Swapping antibody side chains against nitrile hydratase subunit beta

The starting design is an antibody Fv that sits against a helix and the following loop of nitrile hydratase subunit beta from Rhizobiaceae. All structures and binding effects described here are computed, and none is measured.

Target: MNTANLQLEGLIMAVAAISDTLVAKGVVTHQEIAAALGQAERAVDRDNDHELSDSNRAATLFPIRVLLLANEAAQRGKTFTFSDYAELVGKLT

Starting design: VH: QVQLVQSGAEVKKPGASVKVSCKASGYTSTSSIINWVRQAPGQGLEWMGWIRPSNGQINYAQKVQGRVTMTADTSTSTAYMDLRSLRSDDTAVYYCARLDWFRSNGKSYYNEVWGQGTTVTVSS VL: DIVMTQTPLSLSVTPGQPASISCKSSQSLLDSLGLIGLYWYLQKPGQPPQLLIYEASNRASGVPDRFSGSGSGTDFTLKISRVEAEDVGIYYCMQDVDTPYTFGQGTKVEIK

Folding the sequences together gives this model.
């Protein structure tokens, strides 16, 4: 069991929970969250300054893609586990 | 077993407001949502929105946005739907429905329970 | 809004015979999460709706195995293999892929 990977999972899911709370309070919309995450995704995908390998690029994109899926699920009133999101990222990318 | 009990029938005049309650008994999940659905006499079903009682998250149908407020009191396990500026075409039976949704081993599970309905009549 | 179109709107069935109801959506009901956002409900006379089928093909708890759902994309079917007297009522399909969630017009099922 890798403690750092469990801590990263916890952090990703905490960010999702905070994002949902901001939407519930009317600070932002799910669409605005999706747009911000989409911008982050595109920035990582086009970042030539790091010269990332394909596997390192995929690892960097993974949390962003989990958060995109979590935002979509919350918009539908549904909640997945982290392992569900991880599986979906693998199937949909 | 969860059951939902709604408040009694209401008769209102145009321009008034109505607040329908939906009380859950039994165990409920923190991930549960409460849908509100109405049915005009002799008509089909119309979704109005949902609320997640645990965090107050809301999603309203745009047709009723601006006139509806959905709230929940977790200490009493009661959800509320407040519809303002009533019109005659708001005459309907109003239902609450609690959905528990989760996934396990790649498979989705639904548990959905409906209240008995609350008749709201808007007449001059 | 996603339009849900049911056919037929009325169905009269001899007890013990099969019944089939079609639901067509104006756009695909496969969502970005990989879920099929198609549901079937039965509203018996004088009762609230009850969930029969979720995600196109899964029976809700307590629903008899004579009910089955199938389909994908925009075309969906509810089948009752042997209609019983307790199956009388109005059947609705519903989508939760996009707000507002929308229902079909309903299919009234009666016993001959």
């Amino acid at each position: 069991m890798n403690t750092a990977n469990l801590q990263l999972e916890g952090l990703i899911m905490a960010v999702a929970a905070i994002s949902d709370t901001l939407v519930a309070k009317g600070v932002v919309t799910h669409q605005e969250i999706a747009a911000a995450l989409g911008q982050a995704e595109r920035a990582v995908d086009r970042d030539n300054d790091h010269e990332l390998s394909d596997s390192n690029r995929a690892a960097t994109l993974f949390p962003i893609r989990v958060l995109l899926l979590a935002n979509e699920a919350a918009q539908r009133g549904k909640t997945f586990t982290f392992s569900d999101y991880a599986e979906l990222v693998g199937k949909l990318t | 077993q969860v059951q939902l009990v709604q408040s009694g029938a209401e008769v209102k005049k145009p321009g008034a407001s109505v607040k329908v309650s939906c009380k859950a008994s039994g165990y409920t999940s923190t991930s549960s949502i409460i849908n509100w659905v109405r049915q005009a006499p002799g008509q089909g079903l119309e979704w109005m929105g949902w609320i997640r009682p645990s965090n107050g998250q809301i999603n309203y149908a745009q047709k009723v946005q601006g006139r509806v407020t959905m709230t929940a009191d977790t200490s009493t396990s009661t959800a509320y739907m407040d519809l303002r500026s009533l019109r005659s075409d708001d005459t309907a039976v109003y239902y609450c429905a609690r959905l528990d949704w989760f996934r396990s081993n790649g498979k989705s599970y639904y548990n959905e329970v409906w209240g008995q309905g609350t008749t709201v009549t808007v007449s001059s | 809004d996603i339009v849900m179109t049911q056919t037929p709107l009325s169905l009269s069935v001899t007890p013990g015979q099969p019944a089939s109801i079609s639901c067509k959506s104006s756009q695909s009901l496969l969502d970005s999460l990989g879920l099929i956002g198609l549901y079937w409900y039965l509203q018996k006379p004088g009762q609230p709706p009850q969930l029969l089928i979720y995600e196109a093909s899964n029976r809700a708890s307590g629903v008899p195995d004579r009910f089955s759902g199938s389909g994908s994309g925009t075309d969906f079917t509810l089948k009752i293999s042997r209609v019983e007297a307790e199956d009388v009522g109005i059947y609705y399909c519903m989508q939760d892929v996009d707000t507002p969630y929308t229902f079909g017009q309903g299919t009234k099922v009666e016993i001959k």

Numbering is sequential along each chain. Binder residues are marked VH or VL, and unmarked residues belong to the target. VH CDR3 lies along the loop from Lys78 to Phe80, while VH Ile33, Trp50 and Arg52 gather around Gly77. VL Asp31 and Asp96 pair with Arg76 and Lys78, and VL Leu33 rests against the helix. Each design is compared with the best so far, the incumbent.

1. The first swaps are VH Ile33His, VH Gln57Leu and VL Asp96Arg. The isoleucine packs on Gly77, the glutamine touches Ala24 and hydrogen-bonds to His30 and the Ala74 backbone, and the aspartate pairs with Lys78. The result is a large predicted loss, with no reliable pose. A positive charge facing Lys78 is a plausible cause.

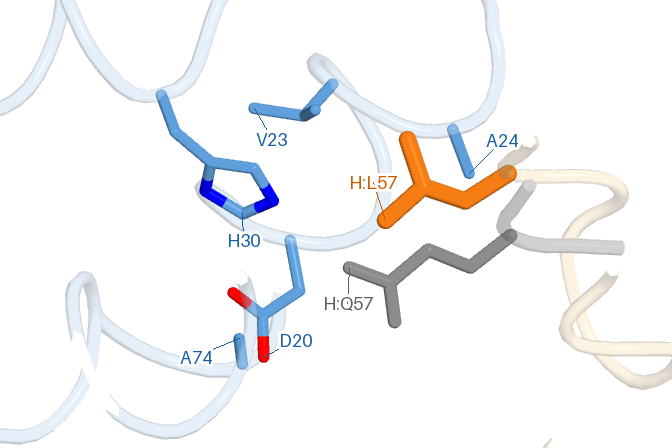
VH Gln57Leu laid onto the starting pose near Val23, Ala24 and His30, with the old side chain gray, the new one orange and target residues blue. Dashes in these pictures mark polar contacts in a single prediction; the text follows the consensus of the predictions, so the two can differ.

2. VH Ile33Leu alters the Gly77 contact, while VH Tyr110Trp and VL Tyr39Phe replace tyrosines that hydrogen-bond to Lys78. The set is predicted to be tolerated, and the incumbent stays. Leucine still covers Gly77, the tryptophan only grazes Lys78 and the phenylalanine makes no lasting contact, so those hydrogen bonds seem dispensable.

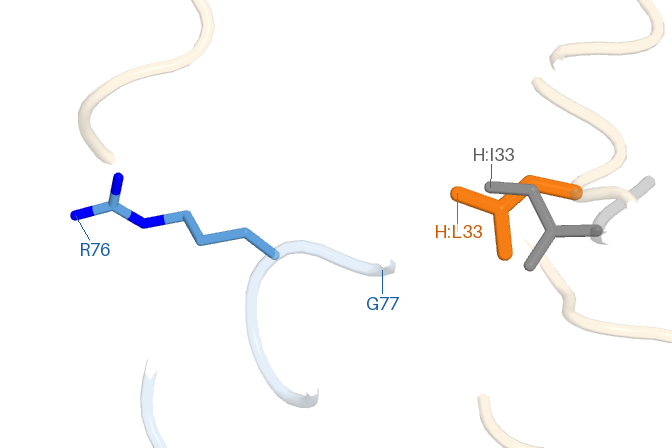
VH Ile33Leu beside Arg76 and Gly77.

3. VH Arg103Lys changes a residue that lies on Phe80 and pairs with Asp84. With it come VL Asp96Leu, at the Lys78 salt bridge, and VL Tyr101Phe, which brushes Gln75 and Arg76. They are predicted to impair binding severely. The pose is uncertain, but leaving Lys78 beside a hydrocarbon in place of an acid may be costly.

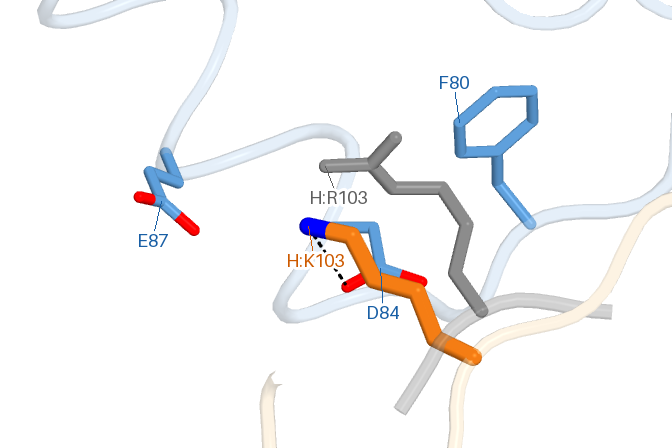
VH Arg103Lys with Phe80, Asp84 and Glu87.

4. VH Ile33Leu returns at Gly77, joined by VL Ser32Glu, where serine hydrogen-bonds to Glu72, and VL Asp96Tyr, opposite Lys78. This design is expected to hurt, and it finds no dependable pose. Since the leucine was tolerated before, suspicion falls on the lost salt bridge and on placing an acid next to Glu72.

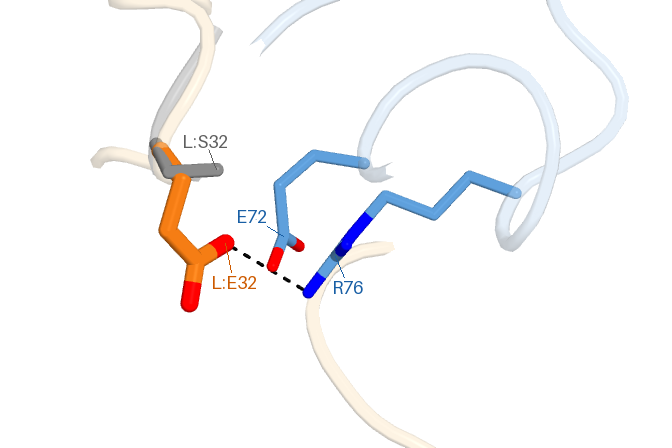
VL Ser32Glu near Glu72 and Arg76.

5. VL Leu33Tyr enlarges a residue nestled among Leu69, Glu72, Ala73 and Phe80. VL Tyr39His changes a hydrogen-bond partner of Lys78, and VL Tyr101Leu a light contact with Gln75 and Arg76. The combination is predicted to be very damaging. No trustworthy pose emerges, though tyrosine may be too bulky for the leucine's niche.

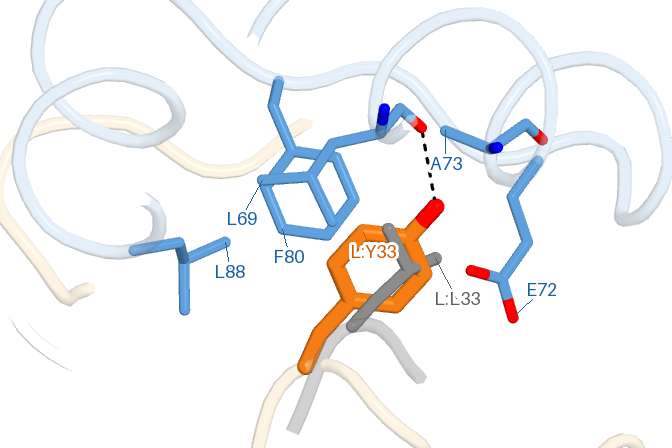
VL Leu33Tyr among Leu69, Glu72, Ala73, Phe80 and Leu88.

6. VH Ile33Leu, at Gly77, now accompanies VH Arg52Ala, which removes a hydrogen bond to the Gly77 backbone, and VH Gly56Ser, at the fringe of Ala24. Predicted binding is about unchanged, so nothing is kept. Leucine holds its contact, alanine scarcely reaches Gly77 and serine has no steady partner. A new hydrogen bond from VH Trp101 to the Thr79 backbone may help offset the losses.

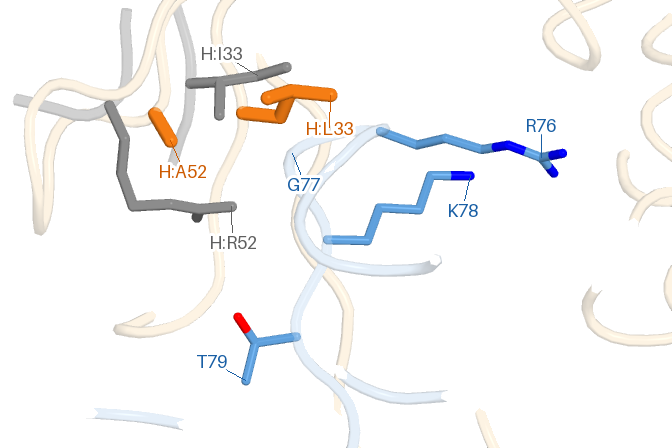
VH Ile33Leu and VH Arg52Ala beside the stretch from Arg76 to Thr79.

7. VH Ser31Thr changes a residue with no steady contact, VH Trp101His shrinks a ring lying on Lys78, Thr79 and Phe80, and VL Ser32Arg replaces the hydrogen-bond partner of Glu72. Together they give a predicted gain and form the new incumbent. Histidine hydrogen-bonds to Lys78 and still packs on Phe80, arginine makes a salt bridge with Glu72, and threonine skims the loop. Better polar pairing probably contributes, though no swap is tested alone.

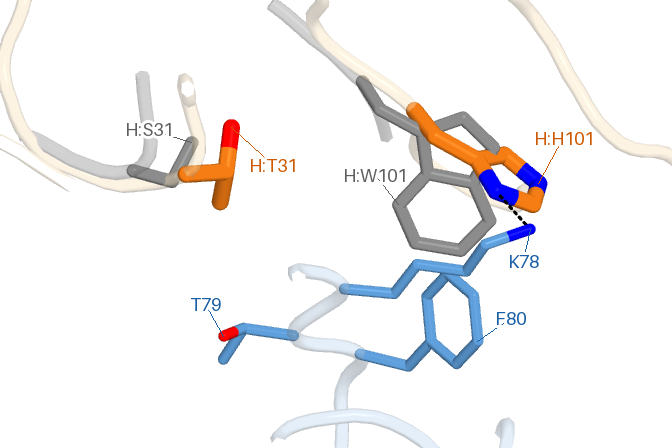
VH Trp101His and VH Ser31Thr with Lys78, Thr79 and Phe80.

8. VH Ile33Asn puts a polar group at Gly77. VH Asn55Leu and VL Gly34Thr change residues that only graze Ala24 and Leu92, respectively. A large predicted loss follows. The asparagine bonds to the Gly77 backbone and the threonine packs on Leu92, but the leucine has no steady contact, and hydrogen bonds from VH Arg52 to Thr79 and VH Asn59 to Gln75 disappear. The new contacts may come at their neighbours' expense.

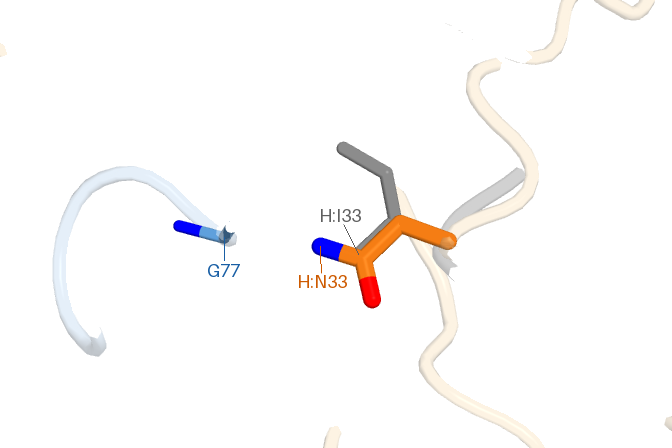
VH Ile33Asn next to Gly77.

9. VL Asp31Glu lengthens the acid paired with Arg76, VL Arg32Lys alters the partner of Glu72, and VL Asp96Tyr removes an acid that now bridges Arg76 and Lys78. This is expected to hurt badly, and the pose is unreliable. The first two swaps preserve charge, which makes the loss of VL Asp96 the likeliest suspect.

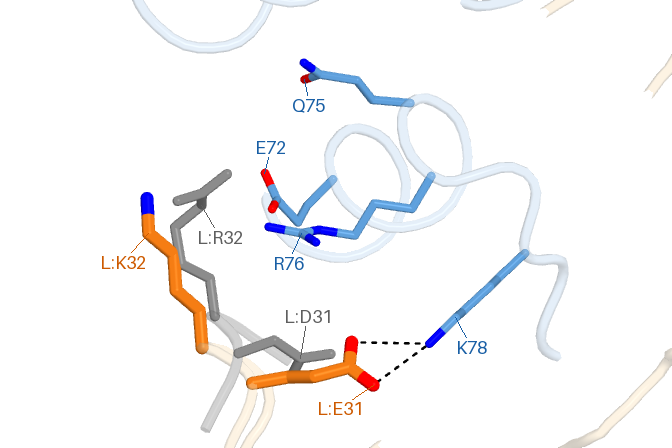
VL Arg32Lys and VL Asp31Glu near Glu72, Gln75, Arg76 and Lys78.

10. VH Ile33Ser trims the cover over Gly77, VL Arg32Lys again faces Glu72, and VL Val97Trp enlarges a residue just touching Arg76. The swaps are predicted to impair binding greatly, leaving no credible pose. Serine may leave a gap, or tryptophan may crowd the interface.

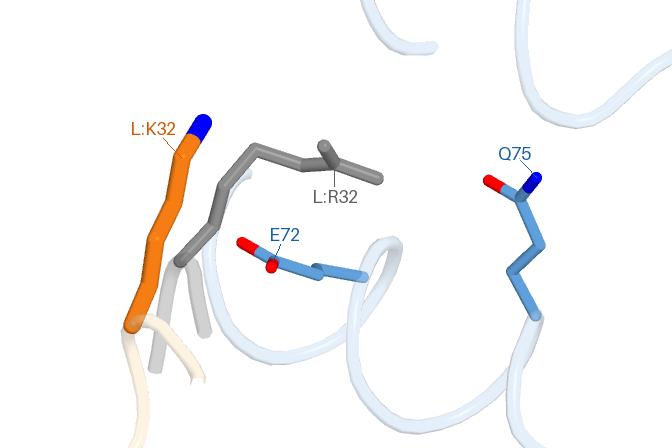
VL Arg32Lys with Glu72 and Gln75.

11. VH Ile34Val changes a residue without steady target contact. VH Gln57Leu gives up hydrogen bonds to His30 and Ala74, and VH Arg103Lys replaces an arginine that now lies on Phe80, pairs with Glu87 and sits near Lys91. The trio is predicted to be advantageous and becomes the incumbent. Leucine packs on Val23 and Ala24, a nonpolar patch that should suit it, and lysine rests on Phe80 and Asp84, apparently clear of Lys91. Both appeared earlier alongside swaps of VL Asp96, which strengthens the case for keeping that acid.

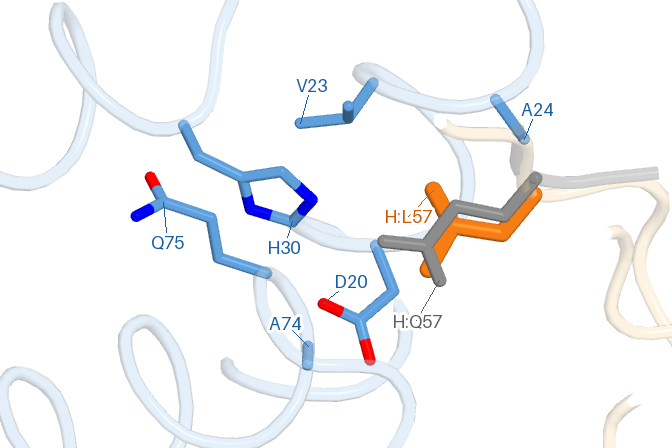
VH Gln57Leu with Asp20, Val23, Ala24, His30 and Ala74.

12. VH Thr30Asp changes a residue with no lasting contact, VH His101Tyr replaces a hydrogen-bond partner of Lys78, and VH Lys103Arg restores arginine over Phe80 and Asp84. The predicted effect is neutral, and the incumbent stands. Tyrosine packs on Lys78 and Phe80, while the arginine's backbone bonds to those of Thr79 and Thr81, perhaps balancing the lost hydrogen bond.

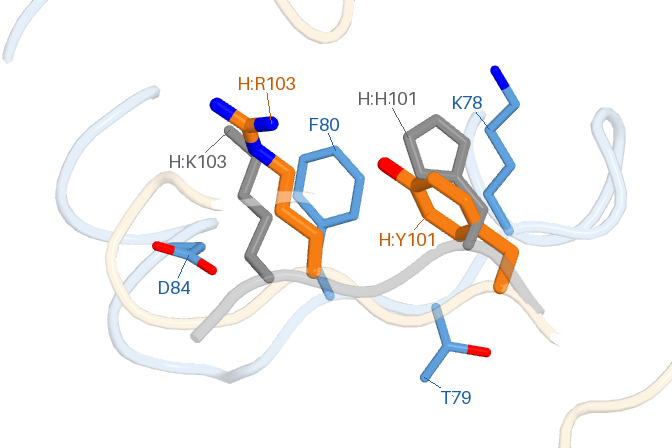
VH Lys103Arg and VH His101Tyr with Lys78, Thr79, Phe80 and Asp84.

13. VH Ile33Glu brings a charge to Gly77, VH Phe102Val shrinks a ring at the edge of Phe80, and VL Asp31Asn neutralizes the partner of Arg76. The design is predicted to be highly damaging and has no settled pose. Burying an unpaired acid and breaking a salt bridge could each be responsible.

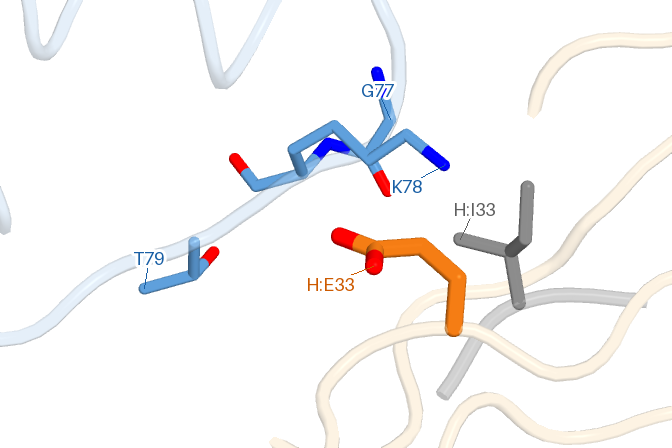
VH Ile33Glu near Gly77, Lys78 and Thr79.

14. VH Asn55Met changes a faint contact with Asp20 and Ala24, VL Leu33Ile reshapes the residue on Leu69, Glu72 and Ala73, and VL Tyr101Ser removes a hydrogen bond to the Arg76 backbone. The outcome is a steep predicted loss. Methionine packs on Asp20 and Thr21, isoleucine adds Phe80 to the leucine's contacts, and serine has no steady partner. These contacts do not readily explain so large a drop.

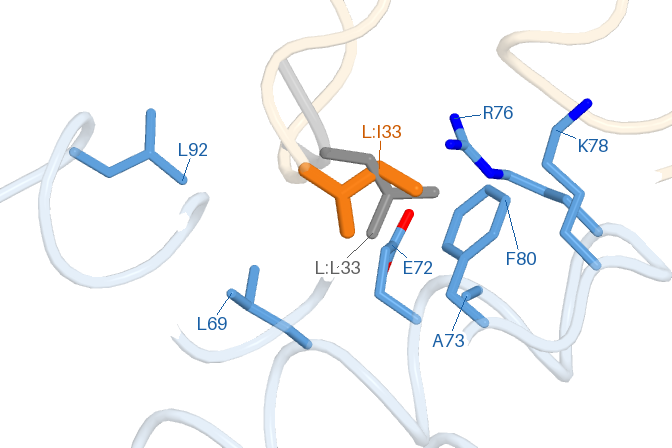
VL Leu33Ile among Leu69, Glu72, Ala73, Arg76 and Phe80.

15. VL Arg32Pro gives up the salt bridge with Glu72. VL Tyr39His and VL Tyr101His replace tyrosines that graze Lys78 and bond to the Arg76 backbone, respectively. The set is predicted to improve binding, and all three swaps carry forward. Proline packs on Glu72 and Arg76, and neither histidine holds a steady contact. VH His101 loses its hydrogen bond to Lys78, but it and VH Lys103 now pair backbone to backbone with Thr79. That pairing, or a stiffer VL loop, may underlie the gain.

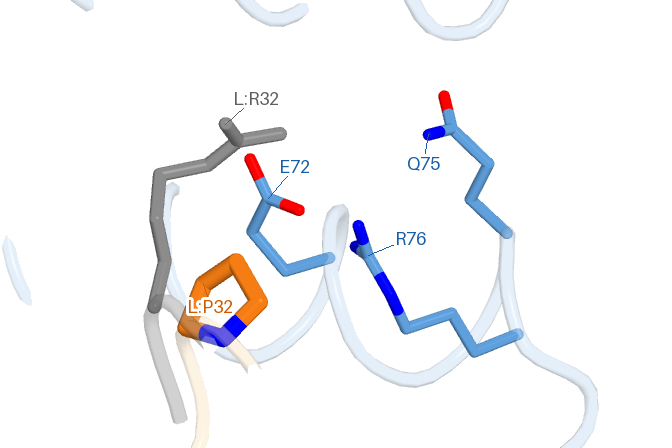
VL Arg32Pro beside Glu72, Gln75 and Arg76.

16. VH His101Gly removes a ring from Lys78, VH Phe102Ile changes the packing on Thr79, and VH Lys103Arg alters the side chain over Phe80 and Asp84. They are predicted to be tolerated, without displacing the incumbent. Glycine barely reaches Thr79, isoleucine packs on Thr79 and Thr81, and arginine keeps the lysine's backbone bonds. VH Tyr110, VL Leu33 and VL Leu35 now contact Lys78, possibly making up for the missing ring.

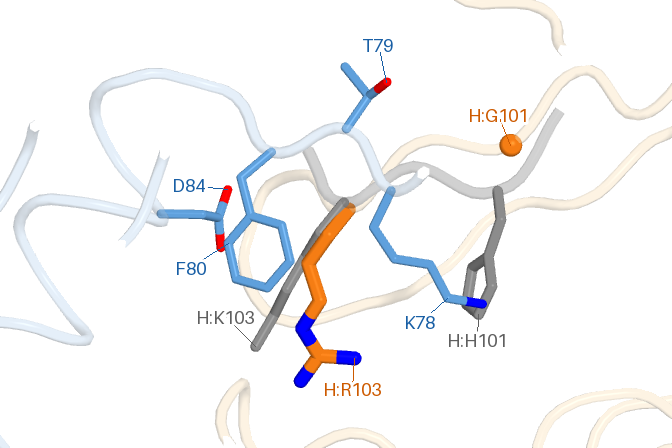
VH Lys103Arg and VH His101Gly with Lys78, Thr79, Phe80 and Asp84.

17. VH Ser32Asp adds charge at a position without steady contact, VH Lys103Arg changes the residue paired with the Thr79 and Thr81 backbones, and VL Pro32Thr replaces the ring on Glu72 and Arg76. This is expected to hurt considerably. Arginine forms a salt bridge with Asp84 and threonine hydrogen-bonds to Glu72, but VH CDR3 loses its backbone pairing with the target. Arginine was tolerated twice, so the other swaps may be what unsettles the fit.

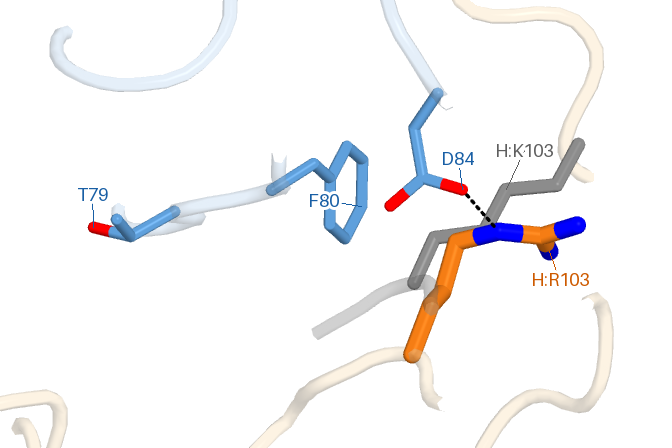
VH Lys103Arg with Thr79, Phe80 and Asp84.

Design 15 is the best overall, with a confidently modelled interface and a large predicted gain over the start. It carries Ser31Thr, Ile34Val, Gln57Leu, Trp101His and Arg103Lys in VH, and Ser32Pro, Tyr39His and Tyr101His in VL.

Final design: VH: QVQLVQSGAEVKKPGASVKVSCKASGYTSTTSIVNWVRQAPGQGLEWMGWIRPSNGLINYAQKVQGRVTMTADTSTSTAYMDLRSLRSDDTAVYYCARLDHFKSNGKSYYNEVWGQGTTVTVSS VL: DIVMTQTPLSLSVTPGQPASISCKSSQSLLDPLGLIGLHWYLQKPGQPPQLLIYEASNRASGVPDRFSGSGSGTDFTLKISRVEAEDVGIYYCMQDVDTPHTFGQGTKVEIK

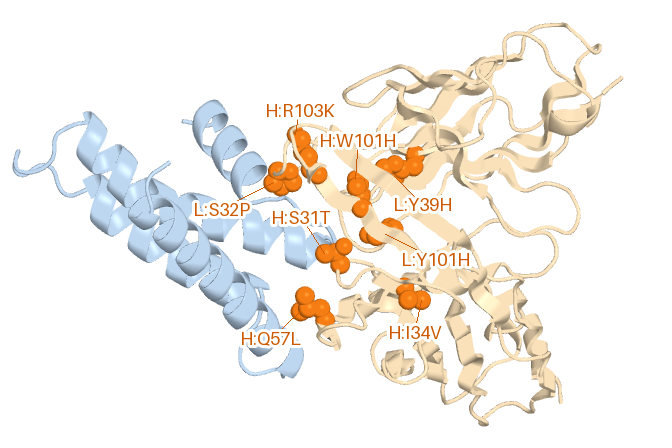
The final complex, with the target pale blue, the binder pale orange and the side chains that differ from the start as orange spheres.

Because the swaps come in groups, the lessons for single positions are inferences. The predictions favor aspartates at VL 96 and VL 31 to meet the target's Lys78 and Arg76, and aliphatic side chains on its nonpolar surfaces: isoleucine or leucine at VH 33 over Gly77, leucine at VH 57 on Val23 and Ala24, and leucine at VL 33 by Leu69, Ala73 and Phe80. Proline at VL 32 suits the surface of Glu72 and Arg76, with arginine also workable. VH 101 to 103 appears to matter for its backbone pairing with Thr79 and Thr81, accepting varied side chains at VH 101 and lysine or arginine at VH 103. The predictions argue against removing either aspartate, putting polar or charged residues at VH 33, reshaping VL Leu33, or placing an acid opposite Glu72.